The surface covered by the starting nanobody lay on a Pseudomonadota protein, the transposase IS110-like N-terminal domain-containing protein, and spanned strands, helices and a loop bearing a tryptophan.

Target: MIDITNNSKNLTLVAIDIAKKSHDALIQFANGHSVQMKIENSLQGYQRLWVECCKHPSVVRIGFEPTADYHRNVAYWFQQQGAQCHLVSSLSCARAREMLYQTWDKNDRKDTSVIMYLLNQGISRPFFDPLVHQTGLPRLC

Starting nanobody: EVQLVESGGGLVQAGESLRLSCAASGSILSAFLLGWYRQPPGKQREGVAAILLDGSLKYAESVKGRFAISKANAKNTVYLQMNSLRPEDTAVYYCKVIKGGRTYWGQGTQVTVSS

Folding the sequences together gives this model.
Amino acid sequence: MIDITNNSKNLTLVAIDIAKKSHDALIQFANGHSVQMKIENSLQGYQRLWVECCKHPSVVRIGFEPTADYHRNVAYWFQQQGAQCHLVSSLSCARAREMLYQTWDKNDRKDTSVIMYLLNQGISRPFFDPLVHQTGLPRLC
Amino acid sequence: EVQLVESGGGLVQAGESLRLSCAASGSILSAFLLGWYRQPPGKQREGVAAILLDGSLKYAESVKGRFAISKANAKNTVYLQMNSLRPEDTAVYYCKVIKGGRTYWGQGTQVTVSS
């Protein structure tokens, strides 16, 4: 049976649009509330995002598009905190963007909504940084 | 399941304003897209305005500066304020919600703008 919603208890989804100097993040808590924030590509920025995610006890799943090596620092840090990291393919993002926006002009900001949509649909795959040794269940934050 | 009911359509003179409402039977919190679409007579349905999950707003070029989309989460309602209406805005206006991987449409409300 395929779960097509993000209504699972105790799961917080985070869509991150990874860039070189900063990242746009969209957090969707299990209760349906969401928070958007921009973080610097720095330890302090990662900590700010994690603090926000942990306002509600949950398993945290973070999704991003693979972007050369830029996503590795983010994935490494958050996996050490116990988050599940997931990749969404560029093809899936392109298809979702077409479905969501059709022919509308998109001039403003990076589209974490596309990544979040794919996370909610389960259209993603787990990403494991080989330098992070993880065993057992994901930790609640 | 989410059911959507539009209201606020009608016949108006060019230059006047209308406000459309879309009442949802369930929460619009966490919706990936809350939007208004329209189908002019004899034409395909086209996008008018949308609110995305990240809070960003989208507008068709033909309505920028004249239309404003908004929502009230507590009332589970999406609004479209339509100012400076023109005869070419005549259409059936539909509310659309994408939530939980599903797309929901309302029944539509007729807007007719006479010259």

Numbering ran sequentially along each chain, not by an antibody scheme. The binder's CDR1 and CDR2 loops met the target's strands and helices, while framework residues lay against target Trp104. Structures and outcomes alike were computed, not measured. Each mutant was compared with the reference, the best design up to that point.

## Mutant 1: position 32

When phenylalanine 32 to leucine was introduced into the starting binder, predicted binding improved. The ring had rested on the target's helical Met116, Tyr117 and Asn120; leucine kept Met116 and Tyr117. The smaller side chain may have let its neighbours settle, since binder Ser30 gained a backbone hydrogen bond to target Gln28, and binder Leu53 exchanged target Met116 for Gln28 and Ser34. This mutant became the reference.

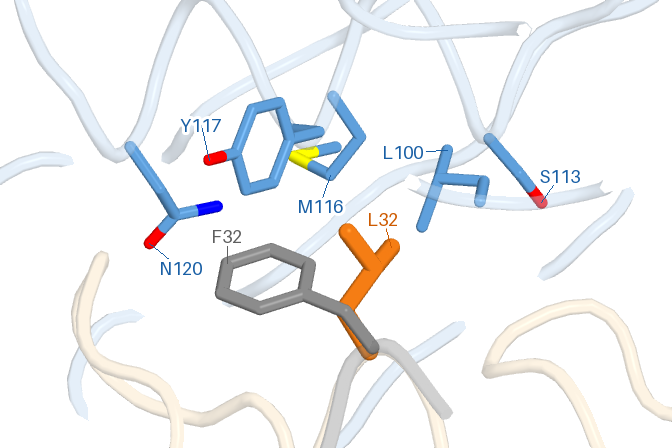
Phenylalanine 32 (gray) to leucine (orange), with target Met116, Tyr117 and Asn120 (blue). The close-ups each come from a single predicted structure, whose polar contacts are dashed; the text goes by what most predictions agree on, which may be fewer bonds.

## Mutant 2: positions 29 and 53

With leucine 29 to isoleucine and leucine 53 to phenylalanine, predicted binding was greatly weakened. Both leucines had lain on the target's strands, Leu29 on Gly32 and His33, Leu53 on Gln28 and Ser34. The mutant could not be placed reliably, leaving the cause unresolved.

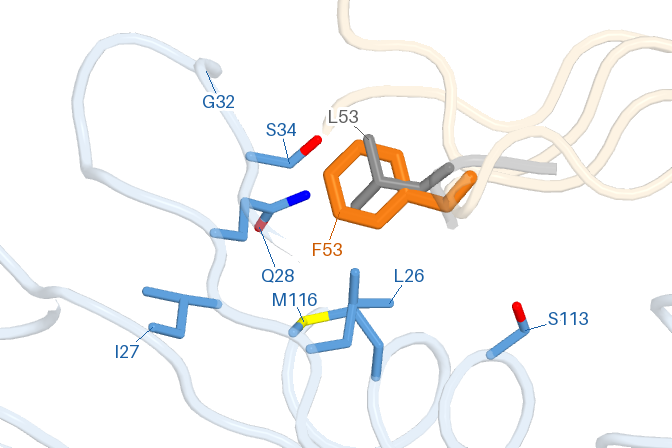
Leucine 53 to phenylalanine, with target Leu26, Gln28 and Ser34.

## Mutant 3: positions 34, 52 and 103

The set of leucine 34 to valine, leucine 52 to phenylalanine and threonine 103 to aspartate outperformed the reference in prediction. Phe52, like the leucine, met target Tyr101, perhaps benefiting from contact between aromatic rings. Position 34 made no consistent contact in either form, and Asp103 newly grazed target Tyr117. All three edits were carried forward.

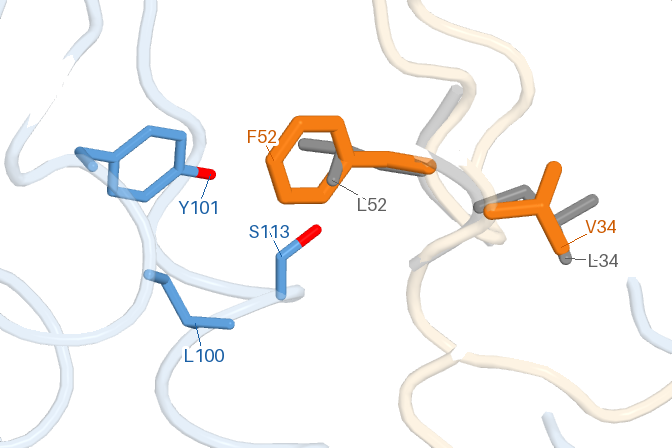
Leucine 52 to phenylalanine and leucine 34 to valine, with target Leu100 and Tyr101.

## Mutant 4: positions 53 and 58

The mutant combining leucine 53 to glutamine and lysine 58 to histidine was expected to bind more tightly than the reference. Glutamine preserved packing against target Leu26 and Ser34 and hydrogen-bonded to target Gln28, which lost its bond to binder Ser30. Histidine kept lysine's contacts with target Trp104 and Asp108 and added Tyr101. Either edit could have helped, and both entered the reference.

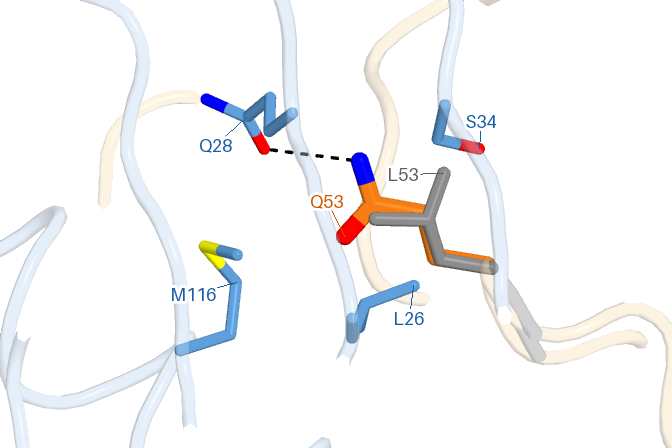
Leucine 53 to glutamine, with target Leu26, Gln28 and Ser34.

## Mutant 5: positions 29 and 50

When leucine 29 to asparagine and alanine 50 to tyrosine were introduced, predicted binding fell sharply. No dependable complex emerged. Ala50 had sat against target Trp104, where tyrosine may have lacked room, but losing leucine from target Gly32 and His33 could equally have been responsible.

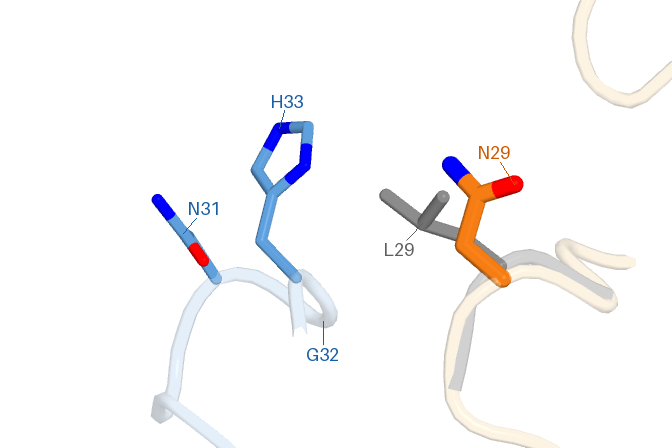
Leucine 29 to asparagine, laid onto the reference's pose, with target Gly32 and His33.

## Mutant 6: positions 29, 52 and 101

With leucine 29 to asparagine, phenylalanine 52 to leucine and glycine 101 to threonine, modelled binding was severely weakened. The original residues had engaged the target's Gly32 and His33, its Tyr101 and, through a backbone hydrogen bond, its Gln121. The new arrangement was too uncertain to show which contacts survived.

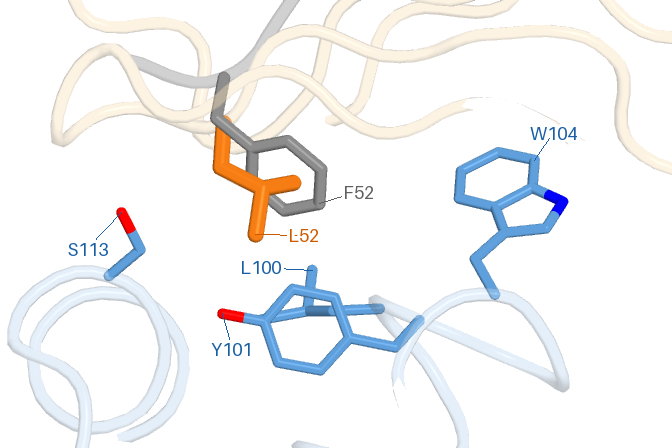
Phenylalanine 52 to leucine, with target Tyr101 and Trp104.

## Mutant 7: positions 29 and 54

The pairing of leucine 29 to glutamine and aspartate 54 to threonine underperformed the reference in prediction. Gln29 traded packing on target Gly32 and His33 for a hydrogen bond to His33. Thr54 settled against target Leu26 and Gln36, which aspartate had only brushed. Binder Ser56 and His58 gained hydrogen bonds, while Leu32 left target Ser113. The new polar contacts, which compete with water, apparently did not repay the losses.

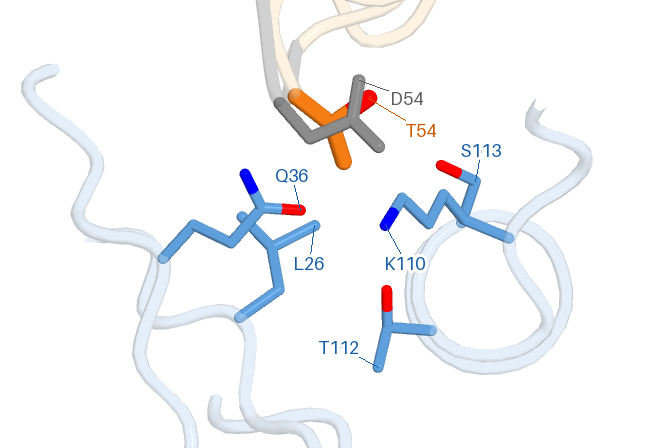
Aspartate 54 to threonine, with target Leu26 and Gln36.

## Mutant 8: positions 30, 52 and 101

The mutant carrying serine 30 to asparagine, phenylalanine 52 to methionine and glycine 101 to lysine was expected to bind far less tightly than the reference. Asn30 added target Gln28 and a backbone bond with Gly32; Met52 reached target Leu100 as well as Tyr101. Lys101 leaned on target Gln121, whose hydrogen bond passed to binder Gly100. However, binder Leu29 lost target His33, and binder Leu32 lost target Ser113. These mixed changes did not identify the cause.

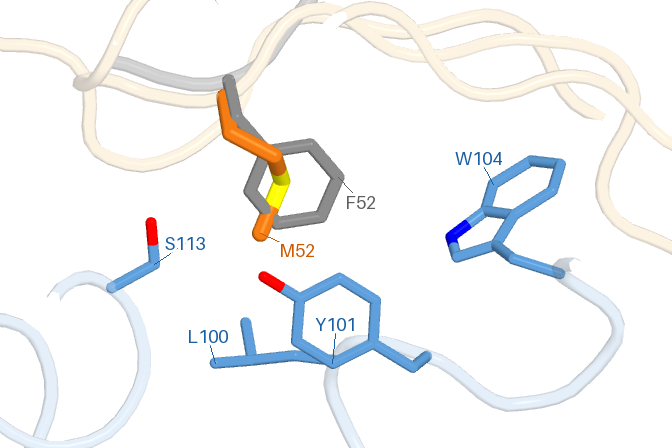
Phenylalanine 52 to methionine, with target Leu100 and Tyr101.

## Mutant 9: position 52

When phenylalanine 52 to leucine was introduced alone, predicted binding declined steeply. Both side chains touched target Tyr101, so the difference presumably lay in the quality of the contact, a flat ring offering tyrosine a broader surface than a branched aliphatic group.

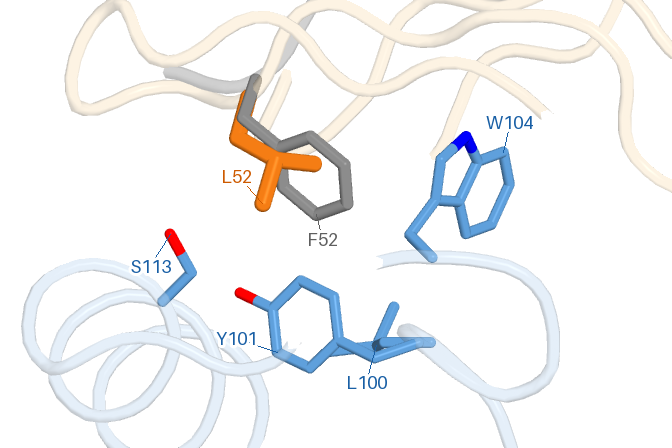
Phenylalanine 52 to leucine, with target Leu100, Tyr101 and Trp104.

## Mutant 10: position 29

With leucine 29 to aspartate, computed binding was greatly weakened. Leucine had covered target Gly32 and His33, whereas aspartate scarcely reached Gly32. Glycine leaves its backbone open to packing, and a short, charged, strongly hydrated side chain was probably ill suited to cover it.

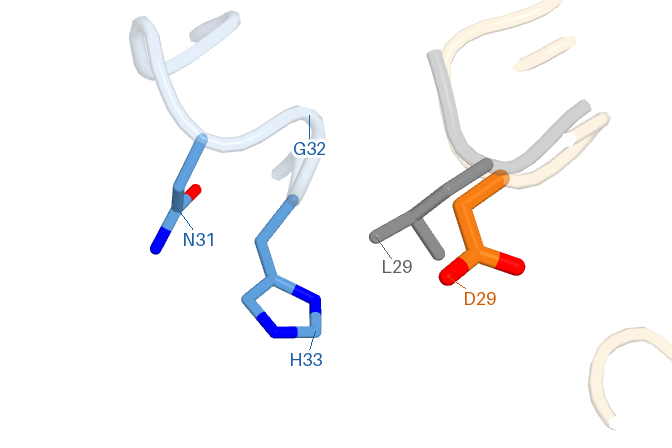
Leucine 29 to aspartate, with target Asn31, Gly32 and His33.

## Mutant 11: position 98

The edit isoleucine 98 to proline fell far short of the reference in prediction. This CDR3 isoleucine had rested on target Tyr117, and the mutant had no reliable placement. Proline, which restricts the backbone and lacks an amide hydrogen, may have distorted the loop's base.

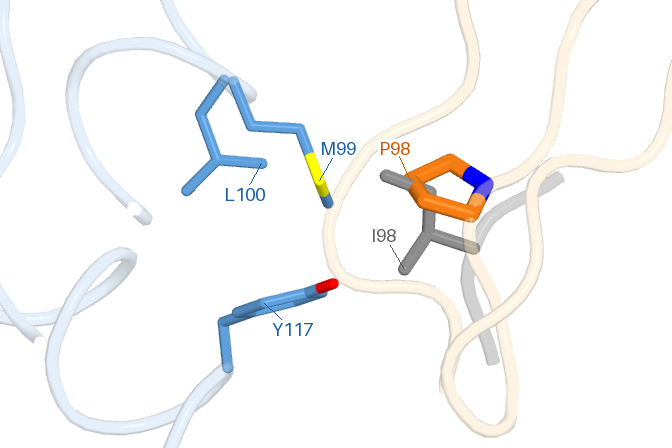
Isoleucine 98 to proline, with target Met99, Leu100 and Tyr117.

## Mutant 12: position 53

The glutamine 53 to serine mutant was predicted to bind much less tightly than the reference. Serine, apparently too short, lost the hydrogen bond to target Gln28 and only skimmed Leu26 and Ser34. Binder Phe52 and Asp54 gained contacts, but Leu29 and Leu32 lost some of theirs.

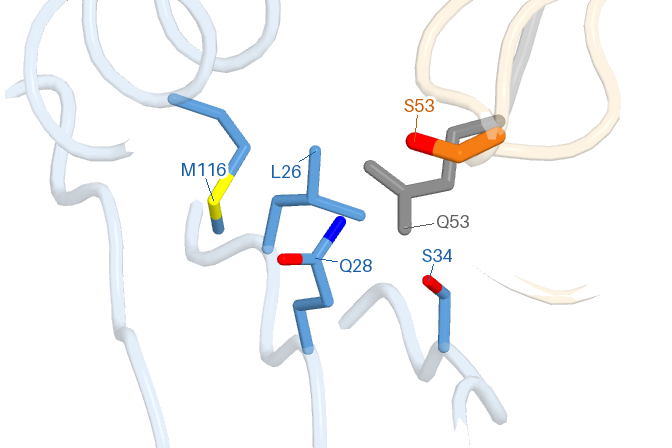
Glutamine 53 to serine, with target Leu26, Gln28 and Ser34.

## Mutant 13: positions 53 and 54

When glutamine 53 to leucine and aspartate 54 to serine were introduced, predicted binding declined. Leucine lay against target Gln28 and Ser34, and binder Ser30 regained its backbone bond to Gln28. Ser54 stayed peripheral, lacking aspartate's faint contact with target Lys110. Losing either glutamine's hydrogen bond or the negative charge might have mattered.

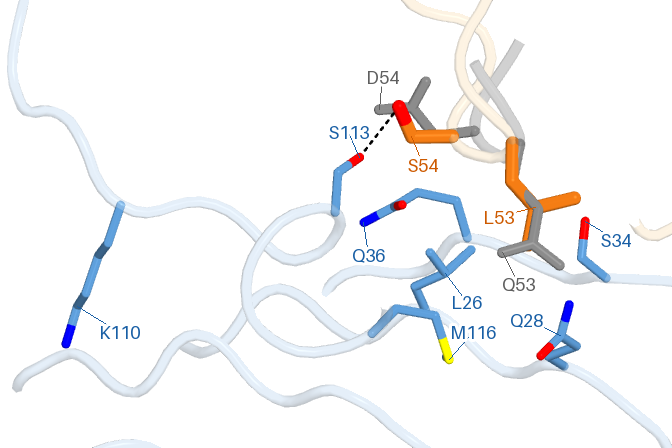
Glutamine 53 to leucine and aspartate 54 to serine, with target Gln28, Ser34 and Lys110.

## Mutant 14: position 53

With glutamine 53 to tyrosine, modelled binding was much weakened. Tyrosine left the target's strands for Met116 and Tyr117 and hydrogen-bonded to Asn120. The binder shifted, gaining contacts around target Trp104 but releasing target Gly32 and His33, which suggested that the ring was too large for glutamine's site.

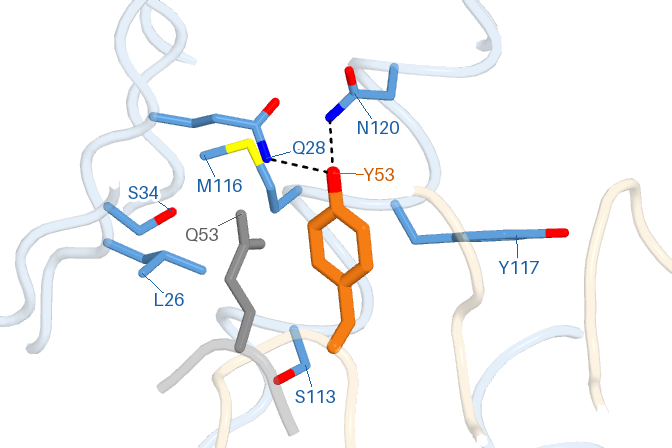
Glutamine 53 to tyrosine, with target Gln28, Met116, Tyr117 and Asn120.

## Mutant 15: position 30

The edit serine 30 to histidine left predicted binding far below that of the reference. Serine had touched only target Gly32; histidine also reached His33 and hydrogen-bonded to Ser34. Yet binder Leu29 lost its hold on target Gly32 and His33, so histidine seemingly displaced a more valuable interaction.

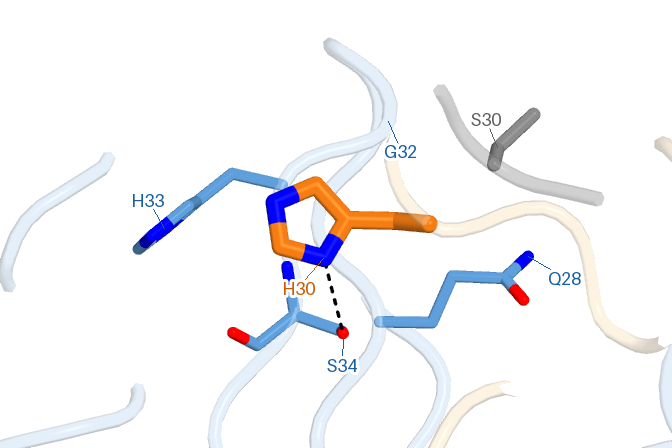
Serine 30 to histidine, with target Gly32, His33 and Ser34.

## The resulting interface

The best design was mutant 4, predicted to bind far better than the start. It carried the edited residues Leu32, Val34, Phe52, Gln53, His58 and Asp103.

Final nanobody: EVQLVESGGGLVQAGESLRLSCAASGSILSALLVGWYRQPPGKQREGVAAIFQDGSLHYAESVKGRFAISKANAKNTVYLQMNSLRPEDTAVYYCKVIKGGRDYWGQGTQVTVSS

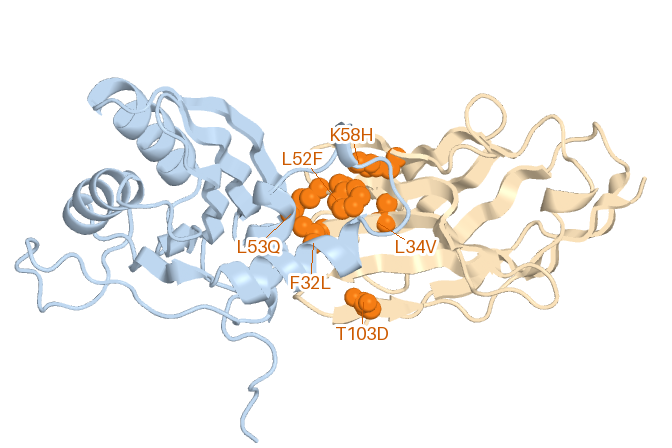
The final complex, with the target pale blue, the binder pale orange and side chains differing from the start as orange spheres.

Along the target's strands, the predictions favored binder Leu29 over Gly32 and His33, a small neighbour at position 30, and glutamine at 53, able both to pack and to hydrogen-bond with target Gln28. Against the helices, they favored leucine over phenylalanine at binder position 32, an aromatic ring at 52 beside target Tyr101, and isoleucine over proline at 98 beside target Tyr117. Binder Tyr37, Ala50 and His58 around target Trp104, and the backbone of binder Gly101 at target Gln121, completed the interface, though none was tested alone.

The predictions disfavored polar or charged replacements for Leu29, bulk at 30, loss of the ring at 52, and very short or aromatic side chains at 53. Extra hydrogen bonds brought no net benefit when the packing of Leu29 was given up.